Researcher: A helix glutamine, within reach of all three nanobody binding loops, marks this site on a Bradyrhizobium peptidoglycan-binding protein.

The target sequence is: MRERSTLGDRARSTILRPSAPIPLGNRNERRIAAVQRALTKYGYGQLQPTGTGGTDTQAAIVKFERSRKLPVTGQVSDRLVRELTAVIGHPVE

The starting nanobody is: QVQLVESGGGLVQPGGRLRLSCAASGFAFSNMAYQWYRQSPGTERELVAAILDGISYIDYGDSVKGRFTISRDNAKTTVYLEMNSLKPEDTATYYCSASTVTKTYWGRGTQVTVSS

The predicted pose of the binder on its target:
Amino acid sequence: MRERSTLGDRARSTILRPSAPIPLGNRNERRIAAVQRALTKYGYGQLQPTGTGGTDTQAAIVKFERSRKLPVTGQVSDRLVRELTAVIGHPVE
Amino acid sequence: QVQLVESGGGLVQPGGRLRLSCAASGFAFSNMAYQWYRQSPGTERELVAAILDGISYIDYGDSVKGRFTISRDNAKTTVYLEMNSLKPEDTATYYCSASTVTKTYWGRGTQVTVSS
């Protein structure tokens, strides 16, 4: 049974609720959201996993990069993901 | 459309100073980190200075610390590089860049030449 769209999502009864938020659109948005979750969990910021990076997400990335003595970019990159993975001990998800 | 336009370059004597400007348009100015890079022929592009508004983060390349100052004016959507005590080693094309968490946009560059 298909869920309703975002507008009017409360129109269906409480019989069945989506088990998870609607997935983010593309691979980049999912990757950014995963990075936002990891940075928040490990104390580098207080980020909602929106999949869109604003200045708060950039700042958290910079804080992590500085703590790891990495080139400071403020960007989600393969290097950032590798370094986060190394710190947290499991894939960034 | 994103545009970064550098200006203020030129020929200057050693010990002199210049102020570079980077006028930004086509995006929300306050949502970006900004950098100045430079490149001389035969070398890789190097970071000169960076500014990120969200944590008052400012950083400089080792060779320019104490001589260069990066700043931004959100009302004018402009990033500046104040360059003091210029040396021949500072001769390069200087590029402004703006970055999000996933993308970097580049200006076309402005030439700075420090020579007697």
């Amino acid at each position: 049974m298909r869920e309703r769209s975002t507008l009017g999502d409360r129109a269906r009864s409480t019989i069945l609720r989506p088990s998870a938020p609607i997935p983010l659109g593309n691979r980049n948005e999912r990757r950014i959201a995963a990075v936002q979750r990891a940075l928040t969990k490990y104390g580098y910021g207080q980020l909602q996993p929106t999949g869109t990076g604003g200045t708060d997400t950039q700042a958290a990335i910079v804080k992590f990069e500085r703590s790891r003595k990495l080139p400071v970019t403020g960007q989600v990159s393969d290097r950032l993901v590798r370094e986060l993975t190394a710190v947290i001990g499991h894939p960034v998800e | 459309q994103v545009q970064l336009v550098e200006s203020g370059g030129g020929l200057v004597q050693p010990g002199g100073r210049l102020r570079l400007s980077c006028a930004a348009s086509g995006f929300a100015f306050s949502n970006m980190a900004y950098q100045w890079y430079r490149q001389s022929p035969g070398t890789e592009r190097e970071l000169v200075a960076a500014i990120l508004d969200g944590i008052s983060y400012i950083d400089y390349g080792d060779s320019v610390k104490g001589r260069f100052t990066i700043s931004r004016d959100n009302a004018k959507t402009t990033v500046y590089l104040e360059m003091n005590s210029l040396k021949p080693e500072d001769t390069a094309t200087y590029y402004c860049s703006a970055s999000t968490v996933t993308k970097t946009y580049w200006g076309r560059g402005t030439q700075v030449t420090v020579s007697s």

Numbering runs sequentially along each chain, without an antibody scheme. How do they meet?

Modeller: The binder's CDR2 lies against the target helix bearing that glutamine, Gln58, while CDR3 reaches between the helix and the target loop containing Gln75 and Val76. Every structure and outcome here is computed, with no experimental confirmation.

Researcher: Compared with the parent, meaning the best design so far, does L52Q+G54R improve predicted binding?

Modeller: No, predicted binding declines. Binder Leu52 rests on target Gln58, Ala59 and Val62, while binder Gly54 grazes target Thr55. The candidate has no reliable pose; either losing a hydrophobic contact or adding a bulky charge could be responsible.

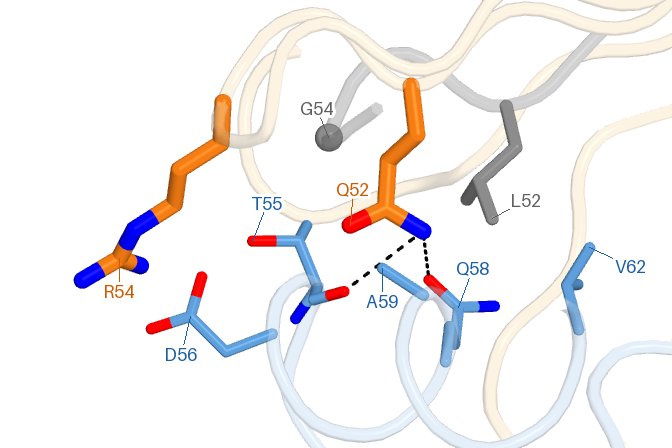
L52Q+G54R near target Thr55, Gln58 and Val62, with old side chains gray, new ones orange and target residues blue. Here and below, any dashes link polar atoms that lie close in one sampled model; the text goes by what most predictions agree on, which may be fewer bonds.

Researcher: Is it true that I55F+T100Y leaves modelled binding unaffected?

Modeller: No, modelled binding drops sharply. In the parent, Ile55 touches target Ala59, and binder Thr100 makes a backbone hydrogen bond to target Gln75. The rings may be too bulky, but the candidate cannot be placed with confidence.

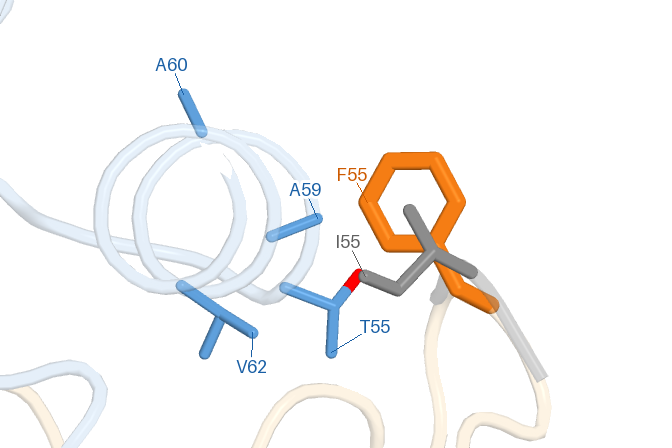
I55F overlaid on the parent's pose, near target Ala59 and Val62.

Researcher: Would you expect V101A+T102R to help engage the target?

Modeller: No, it is predicted to hinder engagement greatly. Binder Val101 nestles among target Gly53, Thr57, Gln58, Ile61 and Val76, pairing backbones with Val76, and binder Thr102 meets target Ile32. Alanine may underfill that pocket, and arginine may suit isoleucine poorly, though no dependable pose emerges.

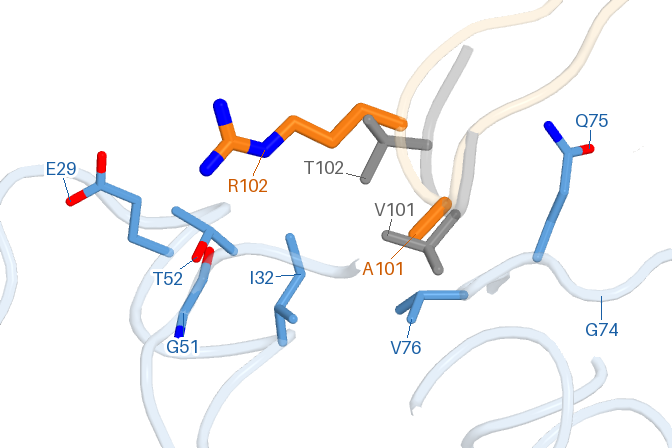
V101A+T102R overlaid on the parent's pose, near target Ile32 and Val76.

Researcher: What would you expect from Y57M+K103Y?

Modeller: Expect weaker binding. Binder Tyr57 lies against target Val62 and Arg66, and binder Lys103 makes a backbone hydrogen bond to target Gln75. Methionine may cover the helix less well than a flat ring, but the new pose is uncertain and either replacement could matter.

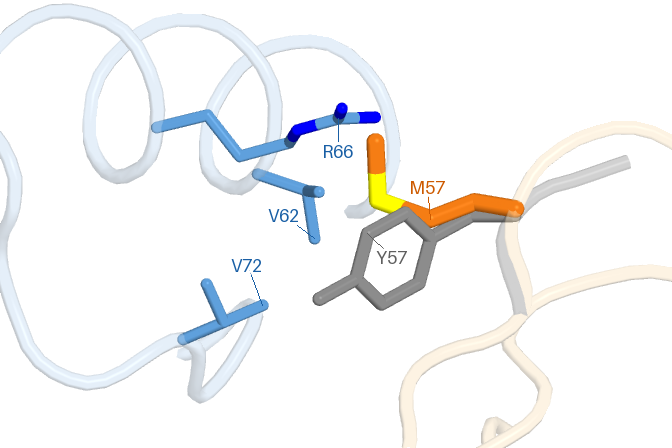
Y57M overlaid on the parent's pose, near target Val62, Arg66 and Val72.

Researcher: Where does M32Q+V101G stand relative to the parent?

Modeller: Far behind in predicted binding, with no trustworthy pose. Binder Met32 only brushes target Gln58, so I suspect the emptied pocket around binder position 101, although this pair cannot separate the effects.

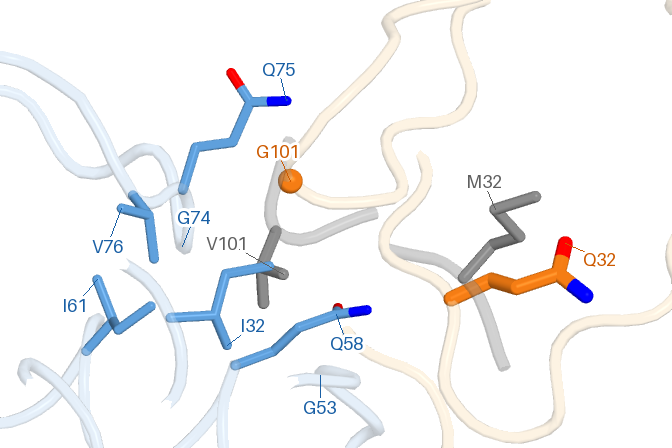
M32Q+V101G overlaid on the parent's pose, near target Gln58, Ile61 and Val76.

Researcher: Does I55L+Y57F improve on the parent?

Modeller: No, computed binding is on a par. Binder Leu55 keeps the contact with target Ala59, and binder Phe57 keeps those with target Val62 and Arg66. The tyrosine hydroxyl therefore seems dispensable.

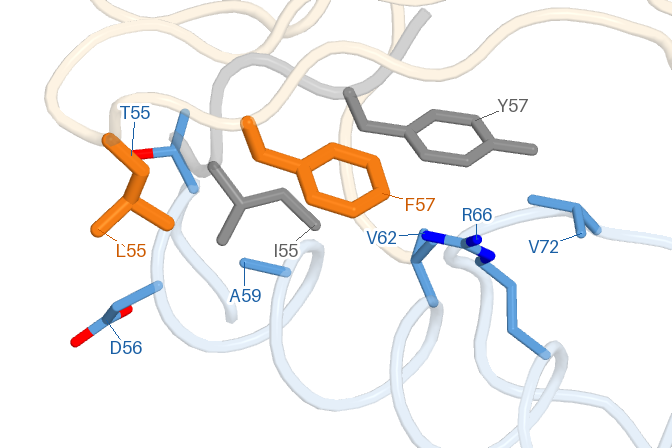
I55L+Y57F near target Ala59, Val62 and Arg66.

Researcher: Would S99T+T104K leave predicted binding unaffected?

Modeller: No, predicted binding drops. Binder Ser99 skims target Gln58 and Gln75, and threonine there gains hydrogen bonding to Gln58. However, binder Lys104 loses the hydrogen bond that Thr104 makes to target Gln75, which may outweigh the gain.

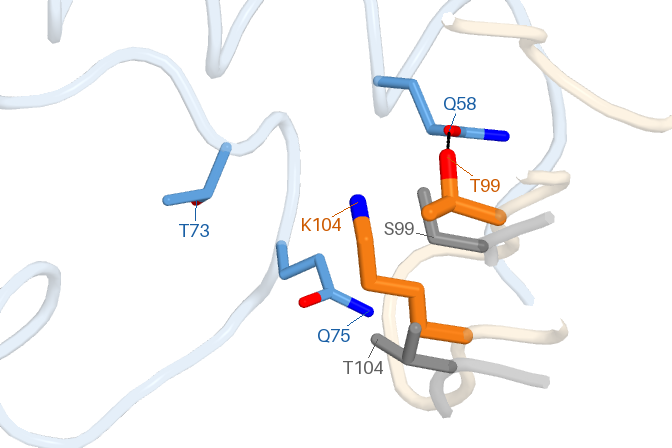
S99T+T104K near target Gln58, Thr73 and Gln75.

Researcher: Should V101T alone help engagement?

Modeller: No, it is predicted to hinder it severely, leaving no reliable pose. Threonine nearly matches valine's shape but swaps a methyl for a hydroxyl. Burying that polar group near target Ile61 probably costs its bonds to water without adequate compensation.

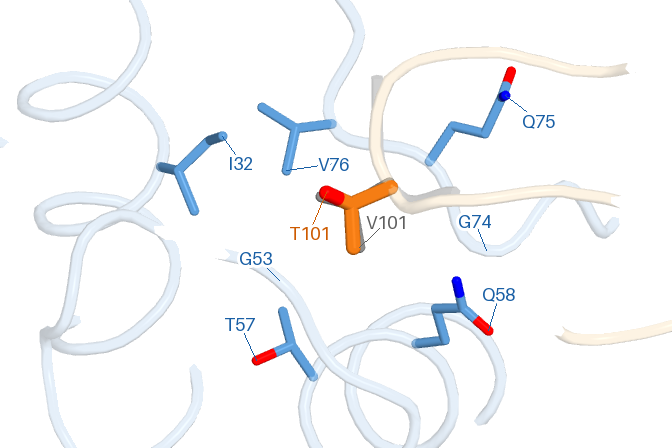
V101T near target Gly53, Thr57, Gln58 and Val76.

Researcher: What would you expect if L52F is applied?

Modeller: Expect stronger binding. Binder Phe52 keeps target Gln58 and Val62, gives up Ala59, and reaches the target's Val72 and Thr73. The larger hydrophobic side chain appears to bridge helix and loop. This candidate replaces the starting design as the parent.

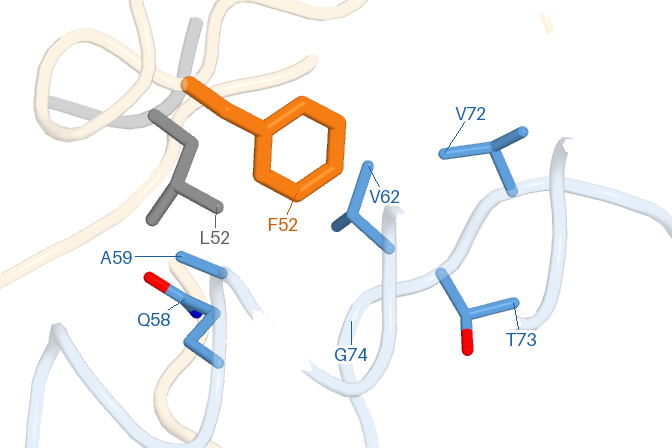
L52F near target Gln58, Val62, Val72 and Thr73.

Researcher: Where does F52Q stand against that parent?

Modeller: Far behind, by prediction. The ring spanning target Val62 and Val72 is gone, and no convincing pose remains. Since leucine serves and phenylalanine does better, this position seems to need a hydrophobic surface that an amide cannot supply.

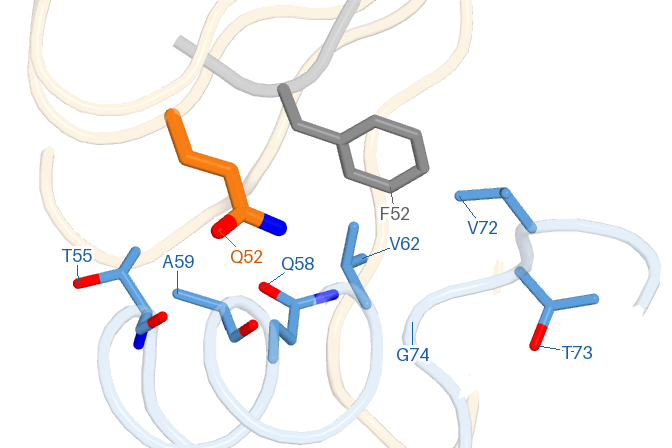
F52Q near target Gln58, Val62 and Val72.

Researcher: Does N31S+A33F improve modelled binding?

Modeller: Yes, modelled binding improves. Binder Ala33 hardly reaches target Gln58, whereas Phe33 settles against target Val72 and Thr73. Binder residue 31 stays peripheral. Elsewhere, binder Phe52 gains target Ala59, and binder Ser99 leans on target Gln75. Added packing plausibly explains the pair's advantage, and both replacements carry forward.

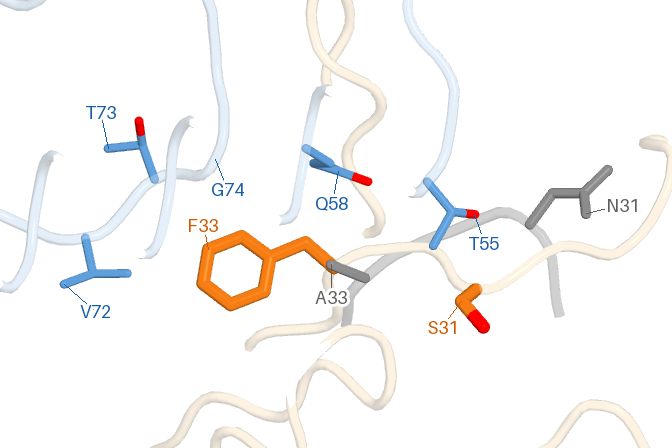
N31S+A33F near target Thr55, Val72 and Thr73.

Researcher: Is it true that T100S+V101S makes no difference?

Modeller: No, computed binding falls steeply. Binder Ser100 keeps its backbone bond to target Gln75 and adds one to Gln58. Binder Ser101 still pairs with target Val76 but loses the packing against Gly53, Thr57 and Ile61, and binder Ile55 leaves target Ala59. Backbone bonds apparently cannot make up for an underfilled pocket.

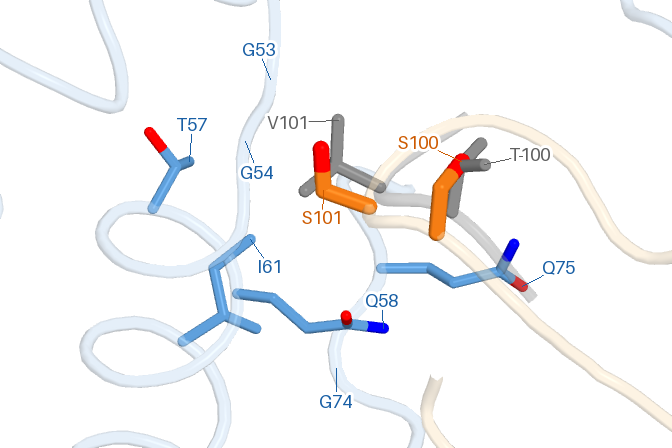
T100S+V101S near target Gly53, Thr57, Gln58 and Ile61.

Researcher: Would you expect T100N+K103R to help?

Modeller: No, predicted engagement seems unaffected. Both binder positions hydrogen-bond to target Gln75 through the backbone, before and after, which probably explains why these side chains can be exchanged.

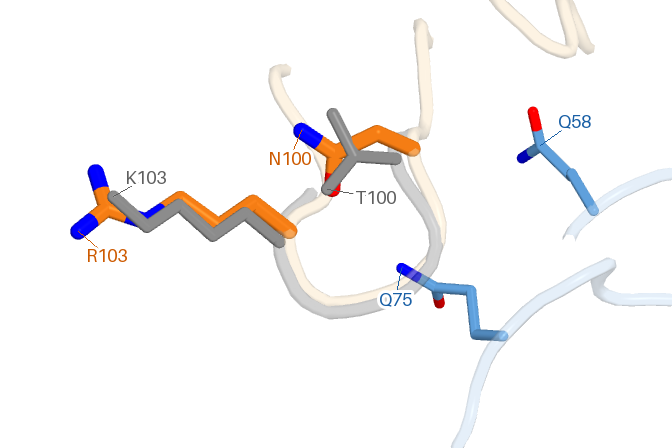
T100N+K103R near target Gln58 and Gln75.

Researcher: What should I expect from G54P+S56N?

Modeller: Expect stronger binding. Binder Gly54 only grazes target Thr55 and Ala59, while Pro54 sits against Thr55. Proline may also stiffen CDR2. Binder residue 56 has no consistent target contact either way, though an indirect contribution is possible. Both replacements join the parent.

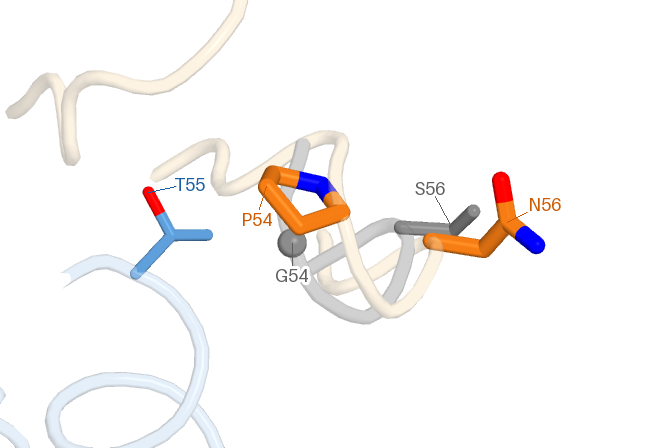
G54P+S56N with target Thr55.

Researcher: Where does V101L+T102F stand?

Modeller: Behind the parent in predicted binding. Binder Leu101 keeps the backbone pairing with target Val76 but loses Ile61. Binder Phe102 presses on target Ile32 and Val76, where threonine makes only glancing contact with Ile32 and Gln75. Binder Thr100 also loses a backbone bond to target Gln58. Leucine may fit the pocket poorly, or the added bulk of both may shift CDR3.

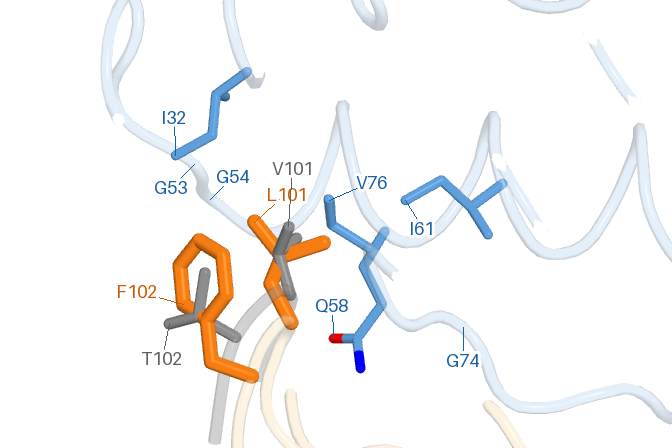
V101L+T102F near target Ile32, Ile61 and Val76.

Researcher: Does P54Y+K103H improve on the parent?

Modeller: No, modelled binding is on a par. Binder Tyr54 keeps target Thr55, adds Ala59 and Asp56, and hydrogen-bonds to that aspartate. Binder His103 retains the backbone bond to target Gln75. Binder Phe52 gains target Thr55, but binder Ile55 loses target Lys63, so gains and losses may cancel. The parent stays.

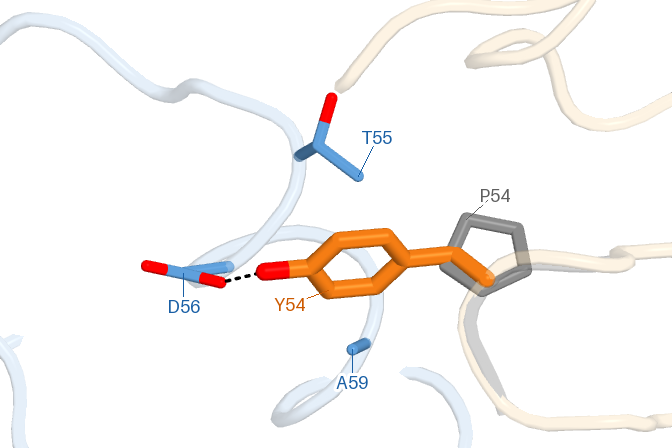
P54Y near target Thr55, Asp56 and Ala59.

Researcher: Would K103R alone leave predicted binding unaffected?

Modeller: Yes, the prediction is essentially unchanged. Arginine preserves both the positive charge and the backbone bond to target Gln75, so the target probably sees little difference.

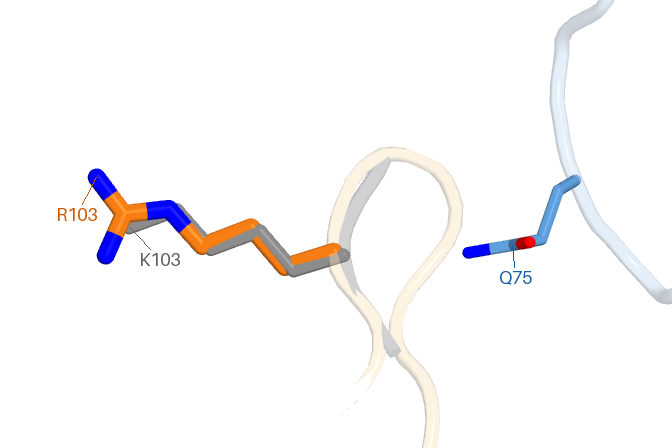
K103R near target Gln75.

Researcher: Would you expect F33Q+K103Q to help engagement?

Modeller: No, it is predicted to hinder it greatly. Binder Gln33 trades the ring's contacts with target Val72 and Thr73 for packing and a hydrogen bond at Gln58. Binder Phe52 takes up that vacated patch, losing target Gln58 and Ala59, and binder Ile55 loses target Lys63. Binder Gln103 keeps its backbone bond, so the missing ring is the likelier cause, though it is not isolated.

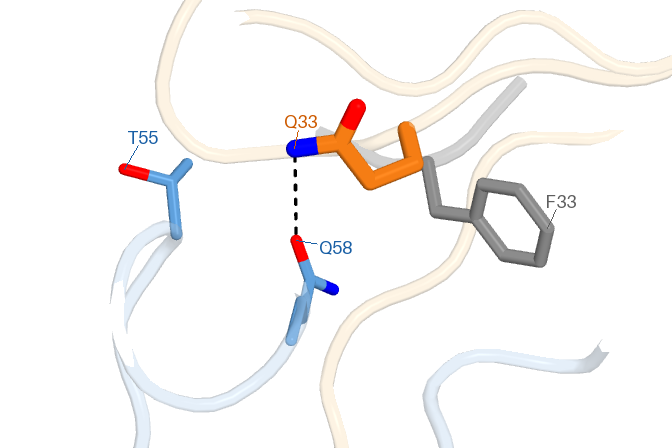
F33Q near target Thr55 and Gln58, with the parent overlaid on the candidate's pose.

Researcher: Which design comes out best overall?

Modeller: The one carrying N31S+A33F+L52F+G54P+S56N. Its predicted binding is far better than the start's, and its interface is modelled with confidence.

Its sequence is: QVQLVESGGGLVQPGGRLRLSCAASGFAFSSMFYQWYRQSPGTERELVAAIFDPINYIDYGDSVKGRFTISRDNAKTTVYLEMNSLKPEDTATYYCSASTVTKTYWGRGTQVTVSS

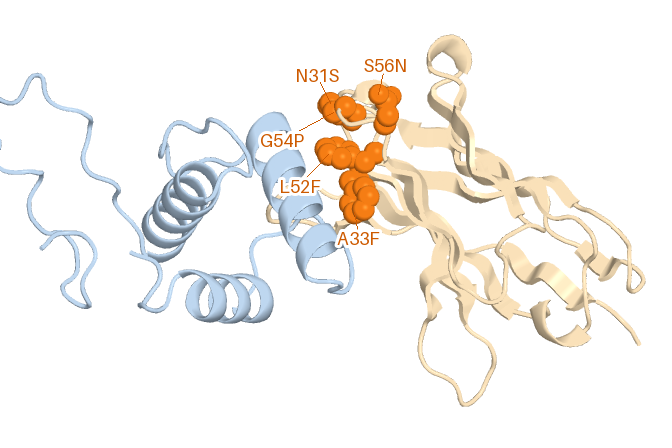
The whole final complex, with the target pale blue, the binder pale orange and side chains that differ from the start as orange spheres.

Researcher: What does this target want from a binder?

Modeller: The predictions favor valine at binder position 101, filling the pocket beside target Ile61 and pairing backbones with target Val76. They favor phenylalanine at binder positions 33 and 52, apparently so that one ring covers the target loop at Val72 and Thr73 while the other covers the helix at Gln58, Ala59 and Val62.

Along that helix, they accept proline or tyrosine at binder position 54, isoleucine or leucine at 55, and an aromatic ring at 57. Binder positions 100 and 103 hold target Gln75 through backbone bonds and tolerate some exchange, while the hydrogen bond from binder Thr104 seems worth keeping.

They argue against smaller or polar residues at binder position 101, and against glutamine at 52 and probably 33. Extra bulk at binder positions 100 to 102 also looks unfavorable, though that evidence comes only from paired replacements.